# An antibody Fv against a molybdopterin synthase sulfur carrier subunit

The target, from Gammaproteobacteria: MALVCFNASLEKHAGCANLTVAAQNYRALLEELTQRLPQLTQEVLTPLALVIDGEIVQEPFLADFSADAELHFIEKIAAG

The starting binder: VH: QVQLQESGAGLVKPSETLSLTCGVAGGSISRNLWSWIRQPPGKGLEWIGEISRNGFTNYNPSLKSRVTISVDTSKSQFSLKLSSVTAADTAVYYCARLEQLSYKNISFDYWGQGTLVTVSS VL: DIQMTQSPSILSASVGDRVTITCRASQSIISWLAWYQQKPGKAPTLVIYDATSLYSGVPSRFSGTESGTEFTLTISSLQPDDFATYYCQQIFALAPTFGQGTKLEIK

Predicted structure:
Amino acid sequence: MALVCFNASLEKHAGCANLTVAAQNYRALLEELTQRLPQLTQEVLTPLALVIDGEIVQEPFLADFSADAELHFIEKIAAG
Amino acid sequence: QVQLQESGAGLVKPSETLSLTCGVAGGSISRNLWSWIRQPPGKGLEWIGEISRNGFTNYNPSLKSRVTISVDTSKSQFSLKLSSVTAADTAVYYCARLEQLSYKNISFDYWGQGTLVTVSS
Amino acid sequence: DIQMTQSPSILSASVGDRVTITCRASQSIISWLAWYQQKPGKAPTLVIYDATSLYSGVPSRFSGTESGTEFTLTISSLQPDDFATYYCQQIFALAPTFGQGTKLEIK
């Protein structure tokens, strides 16, 4: 199962420092996280970039990842 | 630009398996999410499911027990199998591409022309 | 499950009319709504994404609005090519759902 690691800001919403997930793409990840952690909403997560095994994905909606991936959410790189 | 084309048998007997393939041209199948959507004659649209390039699927909960979607990236194709069909599964079946069109949102930007599948004895 | 309720089910109008089709979501979907046009015997085509953004190649007479859970599609001056069935669709949830459709027909 993939491992989601939360920074301090997200940890307040999640109530945990990390969580394993069955999801293997971003859309399934959002559904699983928001169902299991109701304070961690799509409005909190969707502005963020997803880091997949150390690779930054700025627009992650179409992204997939392996069942053993390590996932982080970070602030998007500003365009302007 | 991107073109999608459904193919498969147009007539399926009750209790058998409906099987369709979507061919994708003019784009990389590995960059998007790919969906099956159906429309019974004279009725609205129902999303069946989606598949990503790594083979991970998300299905409509009402159909999940009967649906299998698969992808063959080497052939630029993805497929639908719907088992144990009844007359209620008679519909036009569309394949569609899910694309990120804005920073914050995704939509189905390209659809196949659709293929009618009739379930009849 | 997020229900999308369209109104009206059938809308009769004349060329040149301003028409508005409404879609209401059963819960907040923020701006994660699209509008599709479908002509008889054809696949749906994308008109509006992100609730208010006009898809490439769609005439500027089409526009979308959102207010809370209520979304509208407006055609400012109806043309013969605009007679079709229109669907709203949410993609906020993992399982997208469509409204039941609005048939726009000639008066």

Positions count from 1 along each sequence, not by Kabat or IMGT. Binder residues are labeled heavy or light; unlabeled contact partners belong to the target.

The site spans helices and loops. The target's helices offer R27, A28 and E31, along with Q42, E43 and T46. Its loops supply the polar Q24 and N25, the hydrophobic F61 and L62, and the acidic E59 and D64. In the starting design both chains converge on target R27, while CDR-H2 lies against Q24, N25 and D64, and CDR-H3 covers F61 and L62.

All structures here are predicted, and designs are ranked by a computational score, not by experiment. Each variant is made from, and compared with, the best design so far. Close-ups show the old side chain in gray, the new one in orange and target residues in blue.

## Heavy E50A, E99R and Y103F

Heavy E50, in CDR-H2, formed a salt bridge with target R27. In CDR-H3, heavy E99 only grazed L62, and heavy Y103 grazed E59, F61 and K76.

The variant ranked far worse and had no confident pose. Alanine cannot replace the carboxylate that paired with R27, which is a plausible cause, though the charge reversal at 99 and the missing hydroxyl at 103 could also contribute.

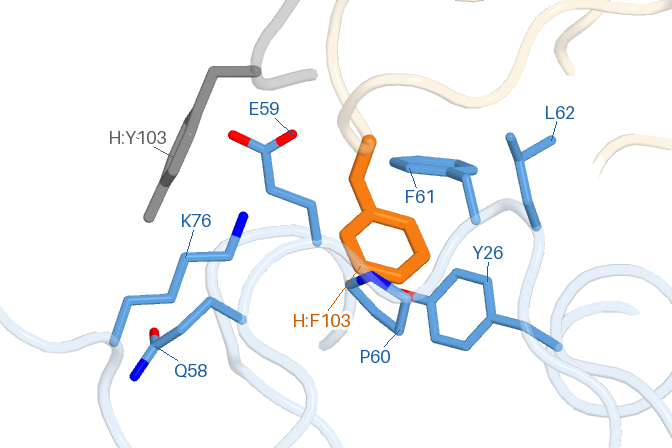
Heavy Y103F laid onto the earlier design's pose, with target Y26, Q58, E59, P60, F61, L62 and K76. Each close-up shows one of several predicted models, with close polar atoms joined by dashes; the description keeps to bonds found in a majority of the models.

## Heavy I106E and light W32Y

Both residues lay against target F61. Heavy I106, in CDR-H3, also packed on R27, and light W32, in CDR-L1, on T46.

The pair ranked far worse, and the prediction could not place the binder confidently. A charged glutamate is a poor partner for a phenyl ring, and tyrosine offers less surface than tryptophan, so either edit may have uncovered F61.

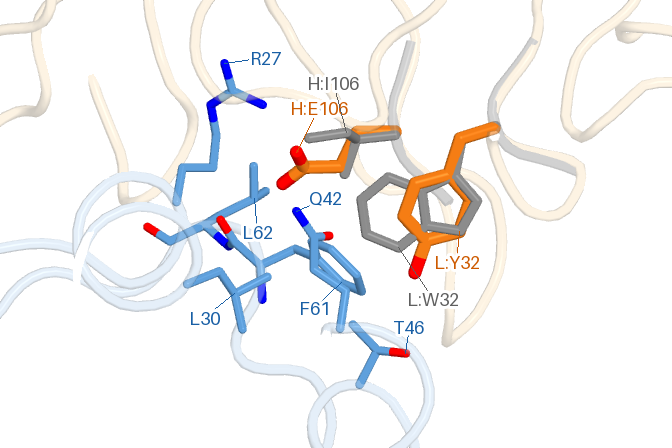
Light W32Y and heavy I106E laid onto the earlier design's pose, with target R27, L30, Q42, T46, F61 and L62.

## Heavy N54D

Heavy N54, in CDR-H2, hydrogen-bonded to the backbones of target Q24 and F65. It also packed on D64 and bonded to it through its own backbone.

This single change ranked far worse, leaving no confident pose. Aspartate has nearly the shape of asparagine, so chemistry is the likely cause: it removes a side-chain hydrogen-bond donor and sets a negative charge beside D64.

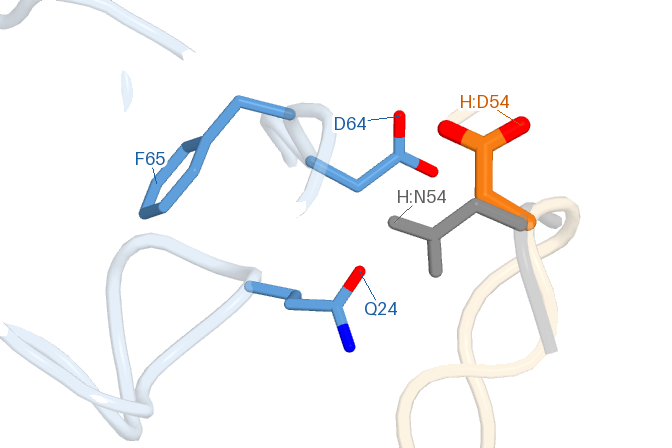
Heavy N54D laid onto the earlier design's pose, with target Q24, D64 and F65.

## Heavy L98D

Heavy L98, near the base of CDR-H3, packed against target R27.

The substitution ranked worse, and no reliable pose emerged. An acid near an arginine looks attractive, but a salt bridge needs the right geometry, and R27 already had heavy E50 as a partner. Aspartate probably gives up nonpolar packing and leaves a charge in a sheltered spot.

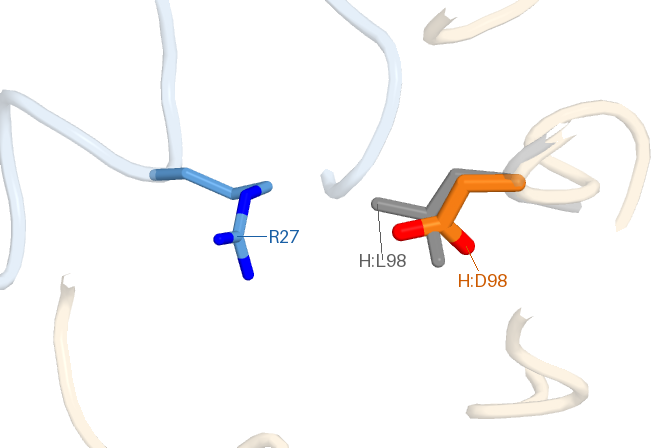
Heavy L98D laid onto the earlier design's pose, with target R27.

## Heavy E50W, heavy Q100R and light L94E

Heavy E50 paired with target R27, and heavy Q100, in CDR-H3, packed on F61 and L62. Light L94, in CDR-L3, rested on R27, A28 and E31, with a backbone hydrogen bond to R27.

Together they ranked far worse, without a confident pose. Tryptophan cannot make the salt bridge, arginine brings charge to a hydrophobic patch, and glutamate at light 94 would face the like-charged E31. Any of these might be enough.

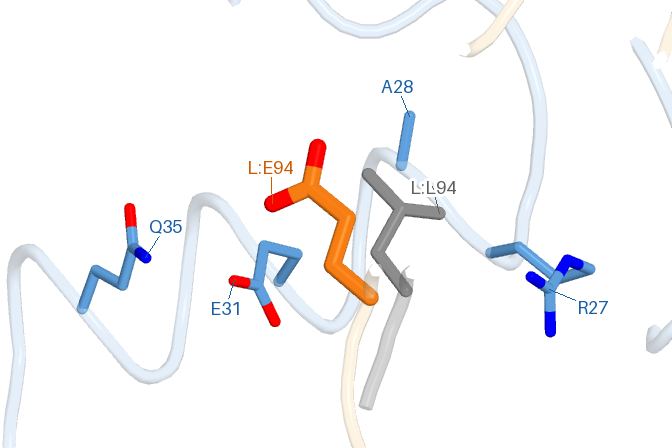
Light L94E laid onto the earlier design's pose, with target R27, A28, E31 and Q35.

## Heavy R53E and N54G

Heavy R53 formed a salt bridge with target D64, next to the hydrogen bonds made by heavy N54.

The variant ranked far worse, and its placement was uncertain. Glutamate would turn attraction to D64 into repulsion, while glycine removes a polar side chain and may loosen CDR-H2. The two effects cannot be separated here.

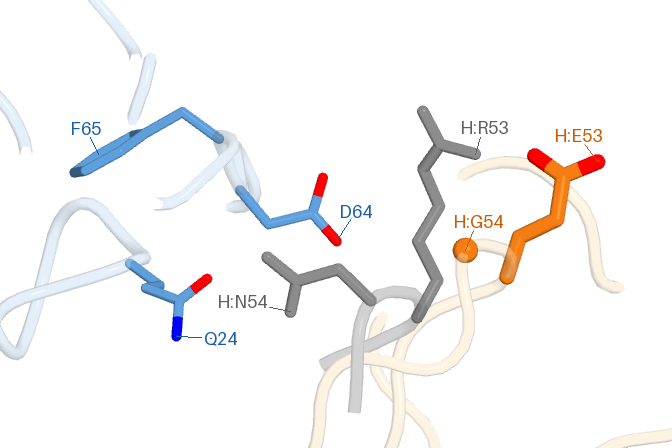
Heavy N54G and R53E, with target Q24, D64 and F65.

## Heavy Y103V and light L94I

Heavy Y103 lay at the fringe, barely reaching target E59, F61 and K76. Light L94 packed along the helix at R27, A28 and E31.

These edits ranked far worse, with no confident pose. Both introduce branching close to the backbone, which can alter a loop even when the side chain stays hydrophobic. That is only a guess, as the contacts do not explain the drop.

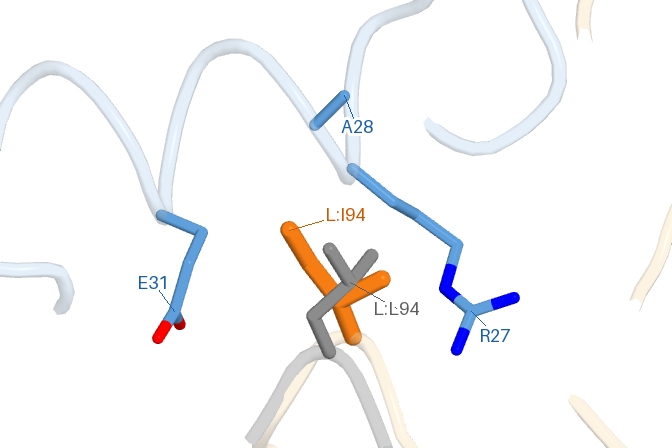
Light L94I, with target R27, A28 and E31.

## Heavy N54V, F56R and Q100N

Heavy N54 hydrogen-bonded to the target's loops, nearby heavy F56 covered A23, Q24, N25 and A28, and heavy Q100 lay on F61 and L62.

The combination ranked far worse and yielded no trustworthy pose. Valine has no side-chain donor, arginine replaces a nonpolar ring with a flexible charge, and asparagine shortens the reach of position 100. Each could have contributed.

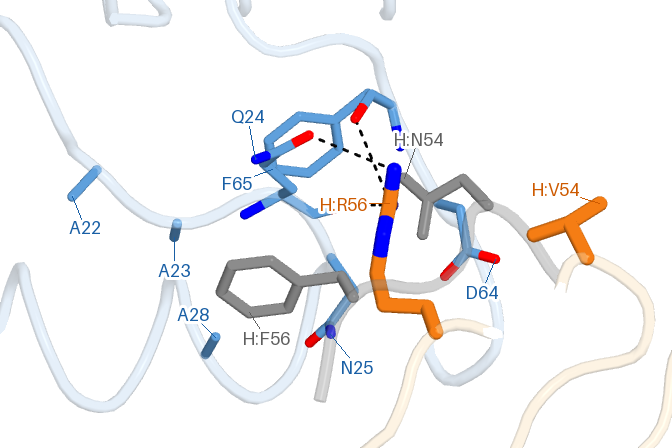
Heavy F56R and N54V, with target A22, A23, Q24, N25, A28, D64 and F65.

## Heavy S52L

Heavy S52, a small residue in CDR-H2, barely touched target N25 and D64.

Leucine here ranked far worse, and the binder had no confident placement. A residue with little contact does not necessarily have room to grow. The larger, nonpolar side chain probably crowds a polar gap or distorts the loop carrying heavy N54.

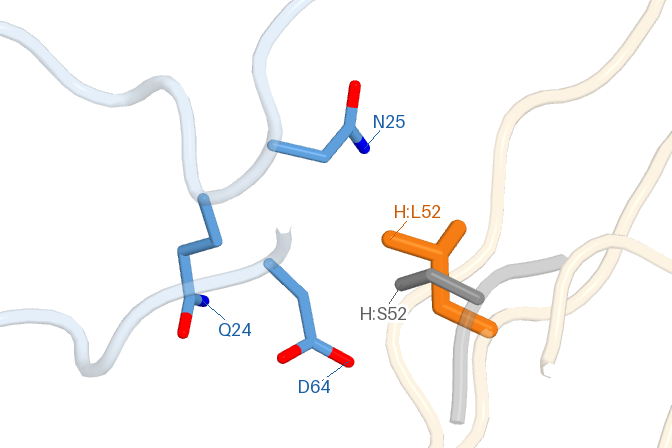
Heavy S52L, with target Q24, N25 and D64.

## Heavy F56I

The ring of heavy F56 packed on target A23, Q24, N25 and A28.

Isoleucine ranked better and became the running best. It keeps Q24 and N25, gives up A23 and A28, and reaches D64. Around it, heavy S52 and N54 gain hydrogen bonds to D64, and heavy N58 gains one to N25. The heavy R53 salt bridge disappears, as do the backbone-mediated bonds from heavy N54 to Q24 and D64. The smaller side chain seems to let CDR-H2 settle into a more favorable polar network.

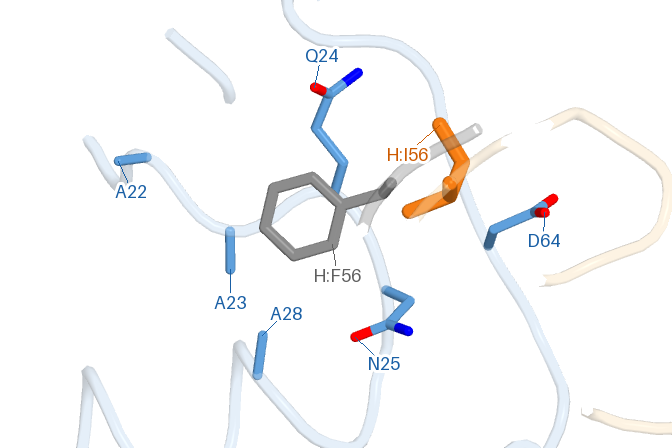
Heavy F56I, with target A22, A23, Q24, N25, A28 and D64.

## Heavy Y103N and light P96F

Neither residue made much contact. Heavy Y103 brushed target E59, F61 and K76, and light P96, in CDR-L3, brushed R27.

The pair ranked better and was carried forward. Light F96 now packs on R27, while heavy L98 and I106 no longer do, and heavy N103 remains marginal near E59 and K76. An aromatic face suits arginine's flat, charged end, making the phenylalanine an appealing explanation, but neither edit was tested alone.

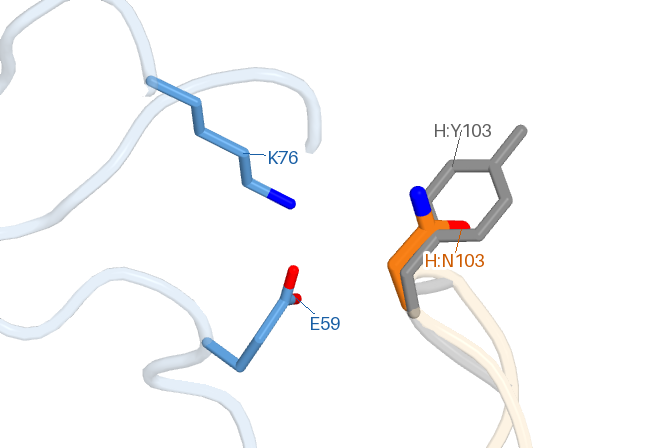
Heavy Y103N, with target E59 and K76.

## Heavy L98Y, heavy Q100L and light F92S

By now heavy L98 packed on target L62, and heavy Q100 hydrogen-bonded to E59 while covering F61 and L62. Light F92, in CDR-L3, packed on Q42 and bonded to it through the backbone.

The variant ranked worse. Heavy Y98 shifts to F61, heavy L100 retains only L62, and heavy I106 loses F61. Light S92 keeps the backbone bond but not the packing. The added hydrophobic surface at 100 and bulk at 98 apparently do not repay these losses.

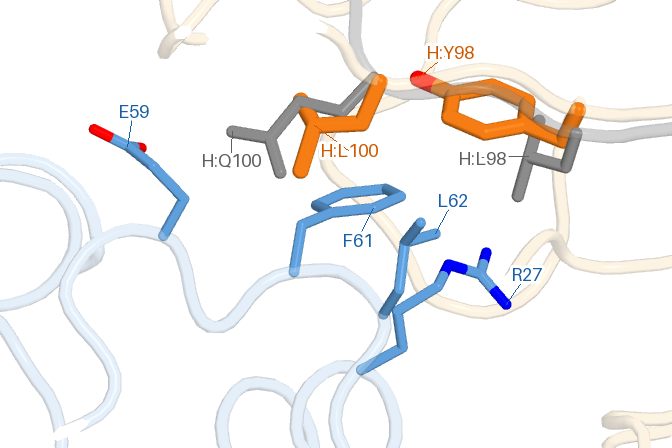
Heavy Q100L and L98Y, with target R27, E59, F61 and L62.

## Heavy L33V and I106L

Heavy L33, in CDR-H1, packed on target L62, and heavy I106 on F61.

The variant ranked far worse. Yet heavy V33 still touches L62, and heavy L106 reaches R27 and L62 as well as F61. The contacts do not explain this result, and touching more residues evidently does not guarantee a higher rank.

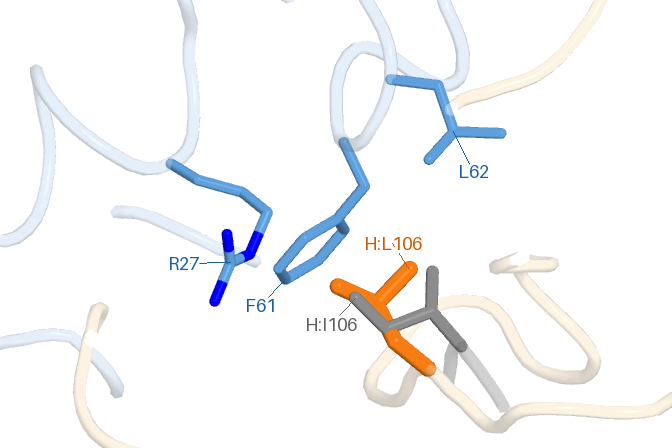
Heavy I106L, with target R27, F61 and L62.

## Heavy I56L and light I91Y

Heavy I56 packed on target Q24, N25 and D64. Light I91, in CDR-L3, had no steady contact with the target.

This pair ranked far worse. Heavy L56 loses N25, and light Y91 barely reaches F61, although heavy L98 gains packing on F61 and heavy Q100 bonds to its backbone. Leucine may fit less well at 56, or the bulky tyrosine may displace neighboring loops.

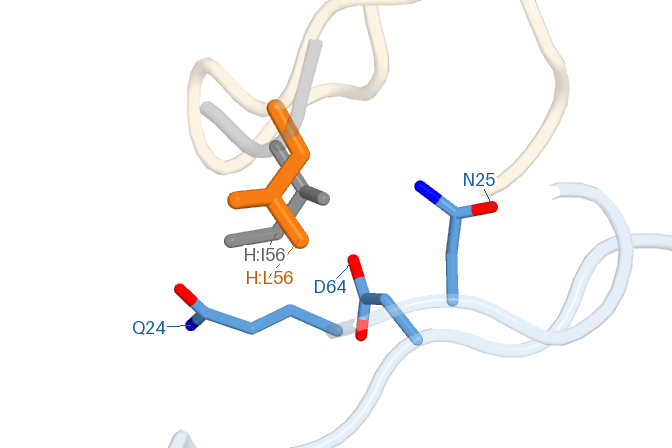
Heavy I56L, with target Q24, N25 and D64.

## Heavy N54H

In the running best, heavy N54 packed on target D64 and hydrogen-bonded to it.

Histidine ranked about the same, so asparagine stayed. Heavy H54 preserves both interactions, presumably because its ring can also donate a hydrogen bond. With the earlier aspartate result, this suggests that a donor matters more here than exact shape.

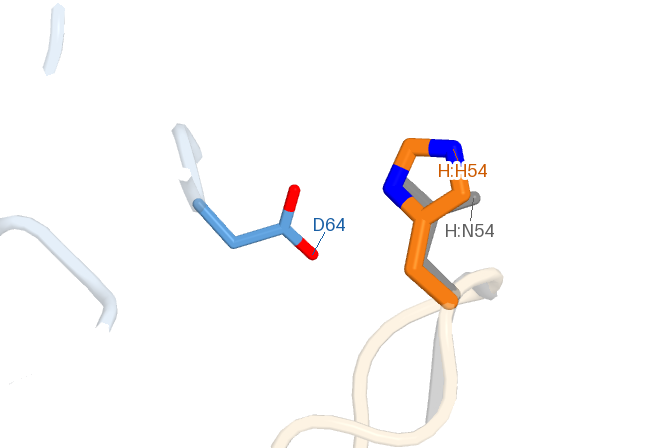
Heavy N54H, with target D64.

## Heavy L33Y, heavy N103R and light F96W

Heavy L33 packed on target L62 and light F96 on R27, while heavy N103 barely touched E59 and K76.

The set ranked far worse, with no confident pose. Every replacement is larger. Tyrosine or tryptophan may overfill the center of the interface, and arginine could be repelled by K76, but no single cause can be assigned.

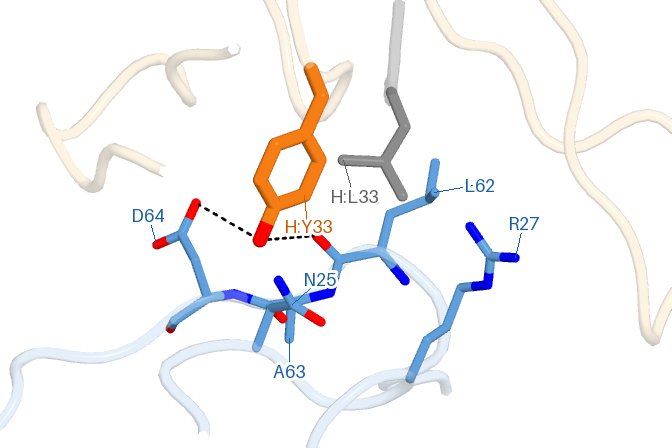
Heavy L33Y, with target N25, R27, L62, A63 and D64.

## Heavy N103D, light I91S and light F92L

Heavy N103 skimmed target E59 and K76, and light I91 made no steady contact. Light F92 packed on Q42 and made a backbone hydrogen bond to it.

The variant ranked better and took the lead. Heavy D103 only brushes E59, F61 and K76, light S91 still makes no steady contact, and light L92 keeps the Q42 packing without the bond. Elsewhere, heavy I106 gains L62 and light L94 loses A28. Smaller side chains may let the loops sit more comfortably, but the contacts offer no clear explanation.

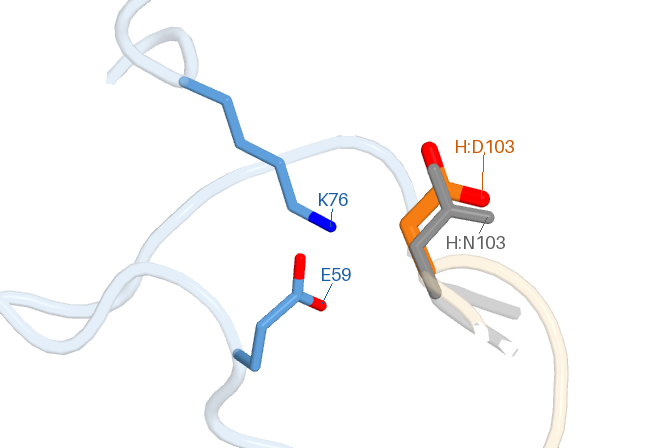
Heavy N103D, with target E59 and K76.

## The best design and what the target wants

The best design overall: VH: QVQLQESGAGLVKPSETLSLTCGVAGGSISRNLWSWIRQPPGKGLEWIGEISRNGITNYNPSLKSRVTISVDTSKSQFSLKLSSVTAADTAVYYCARLEQLSDKNISFDYWGQGTLVTVSS VL: DIQMTQSPSILSASVGDRVTITCRASQSIISWLAWYQQKPGKAPTLVIYDATSLYSGVPSRFSGTESGTEFTLTISSLQPDDFATYYCQQSLALAFTFGQGTKLEIK

It differs from the start by heavy F56I and Y103D and light I91S, F92L and P96F. It ranked far better than the start, and its predicted interface is confident.

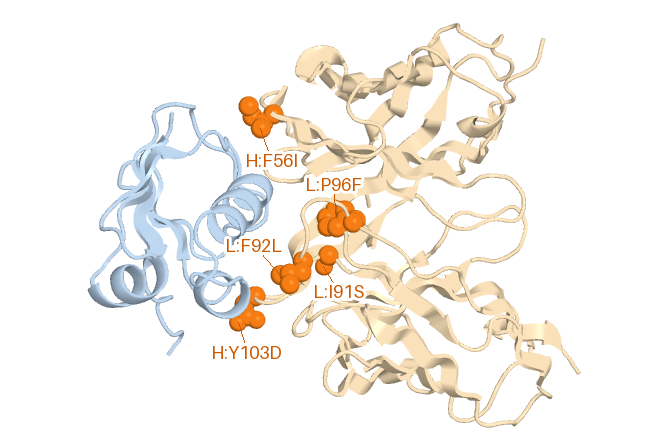
The final complex, target in pale blue and binder in pale orange, with side chains that differ from the start as orange spheres.

The predictions favor surrounding target R27 with an acid at heavy 50, leucine at light 94 and phenylalanine at light 96, supported by backbone hydrogen bonds from light A93 and L94. At target D64 and N25 they favor compact polar groups: serine at heavy 52, a donor such as asparagine or histidine at heavy 54, and asparagine at heavy 58. Beside these, isoleucine at heavy 56 outranks phenylalanine.

Target F61 and L62 are best covered by mostly nonpolar side chains, here heavy L33, L98 and I106 and light W32, with heavy Q100 adding both packing and a hydrogen bond to E59. At the edge, light I30 and L92 pack on target E43 and Q42. Heavy 103 barely touches the target, and the better designs carried a small polar residue there, though it never changed alone.

The clearest things to avoid, each tested singly, are aspartate at heavy 54 or 98 and the bulk of leucine at heavy 52. Combined edits also argue, less firmly, against removing the acid at heavy 50, putting charge against target F61, or enlarging heavy 33 and light 96.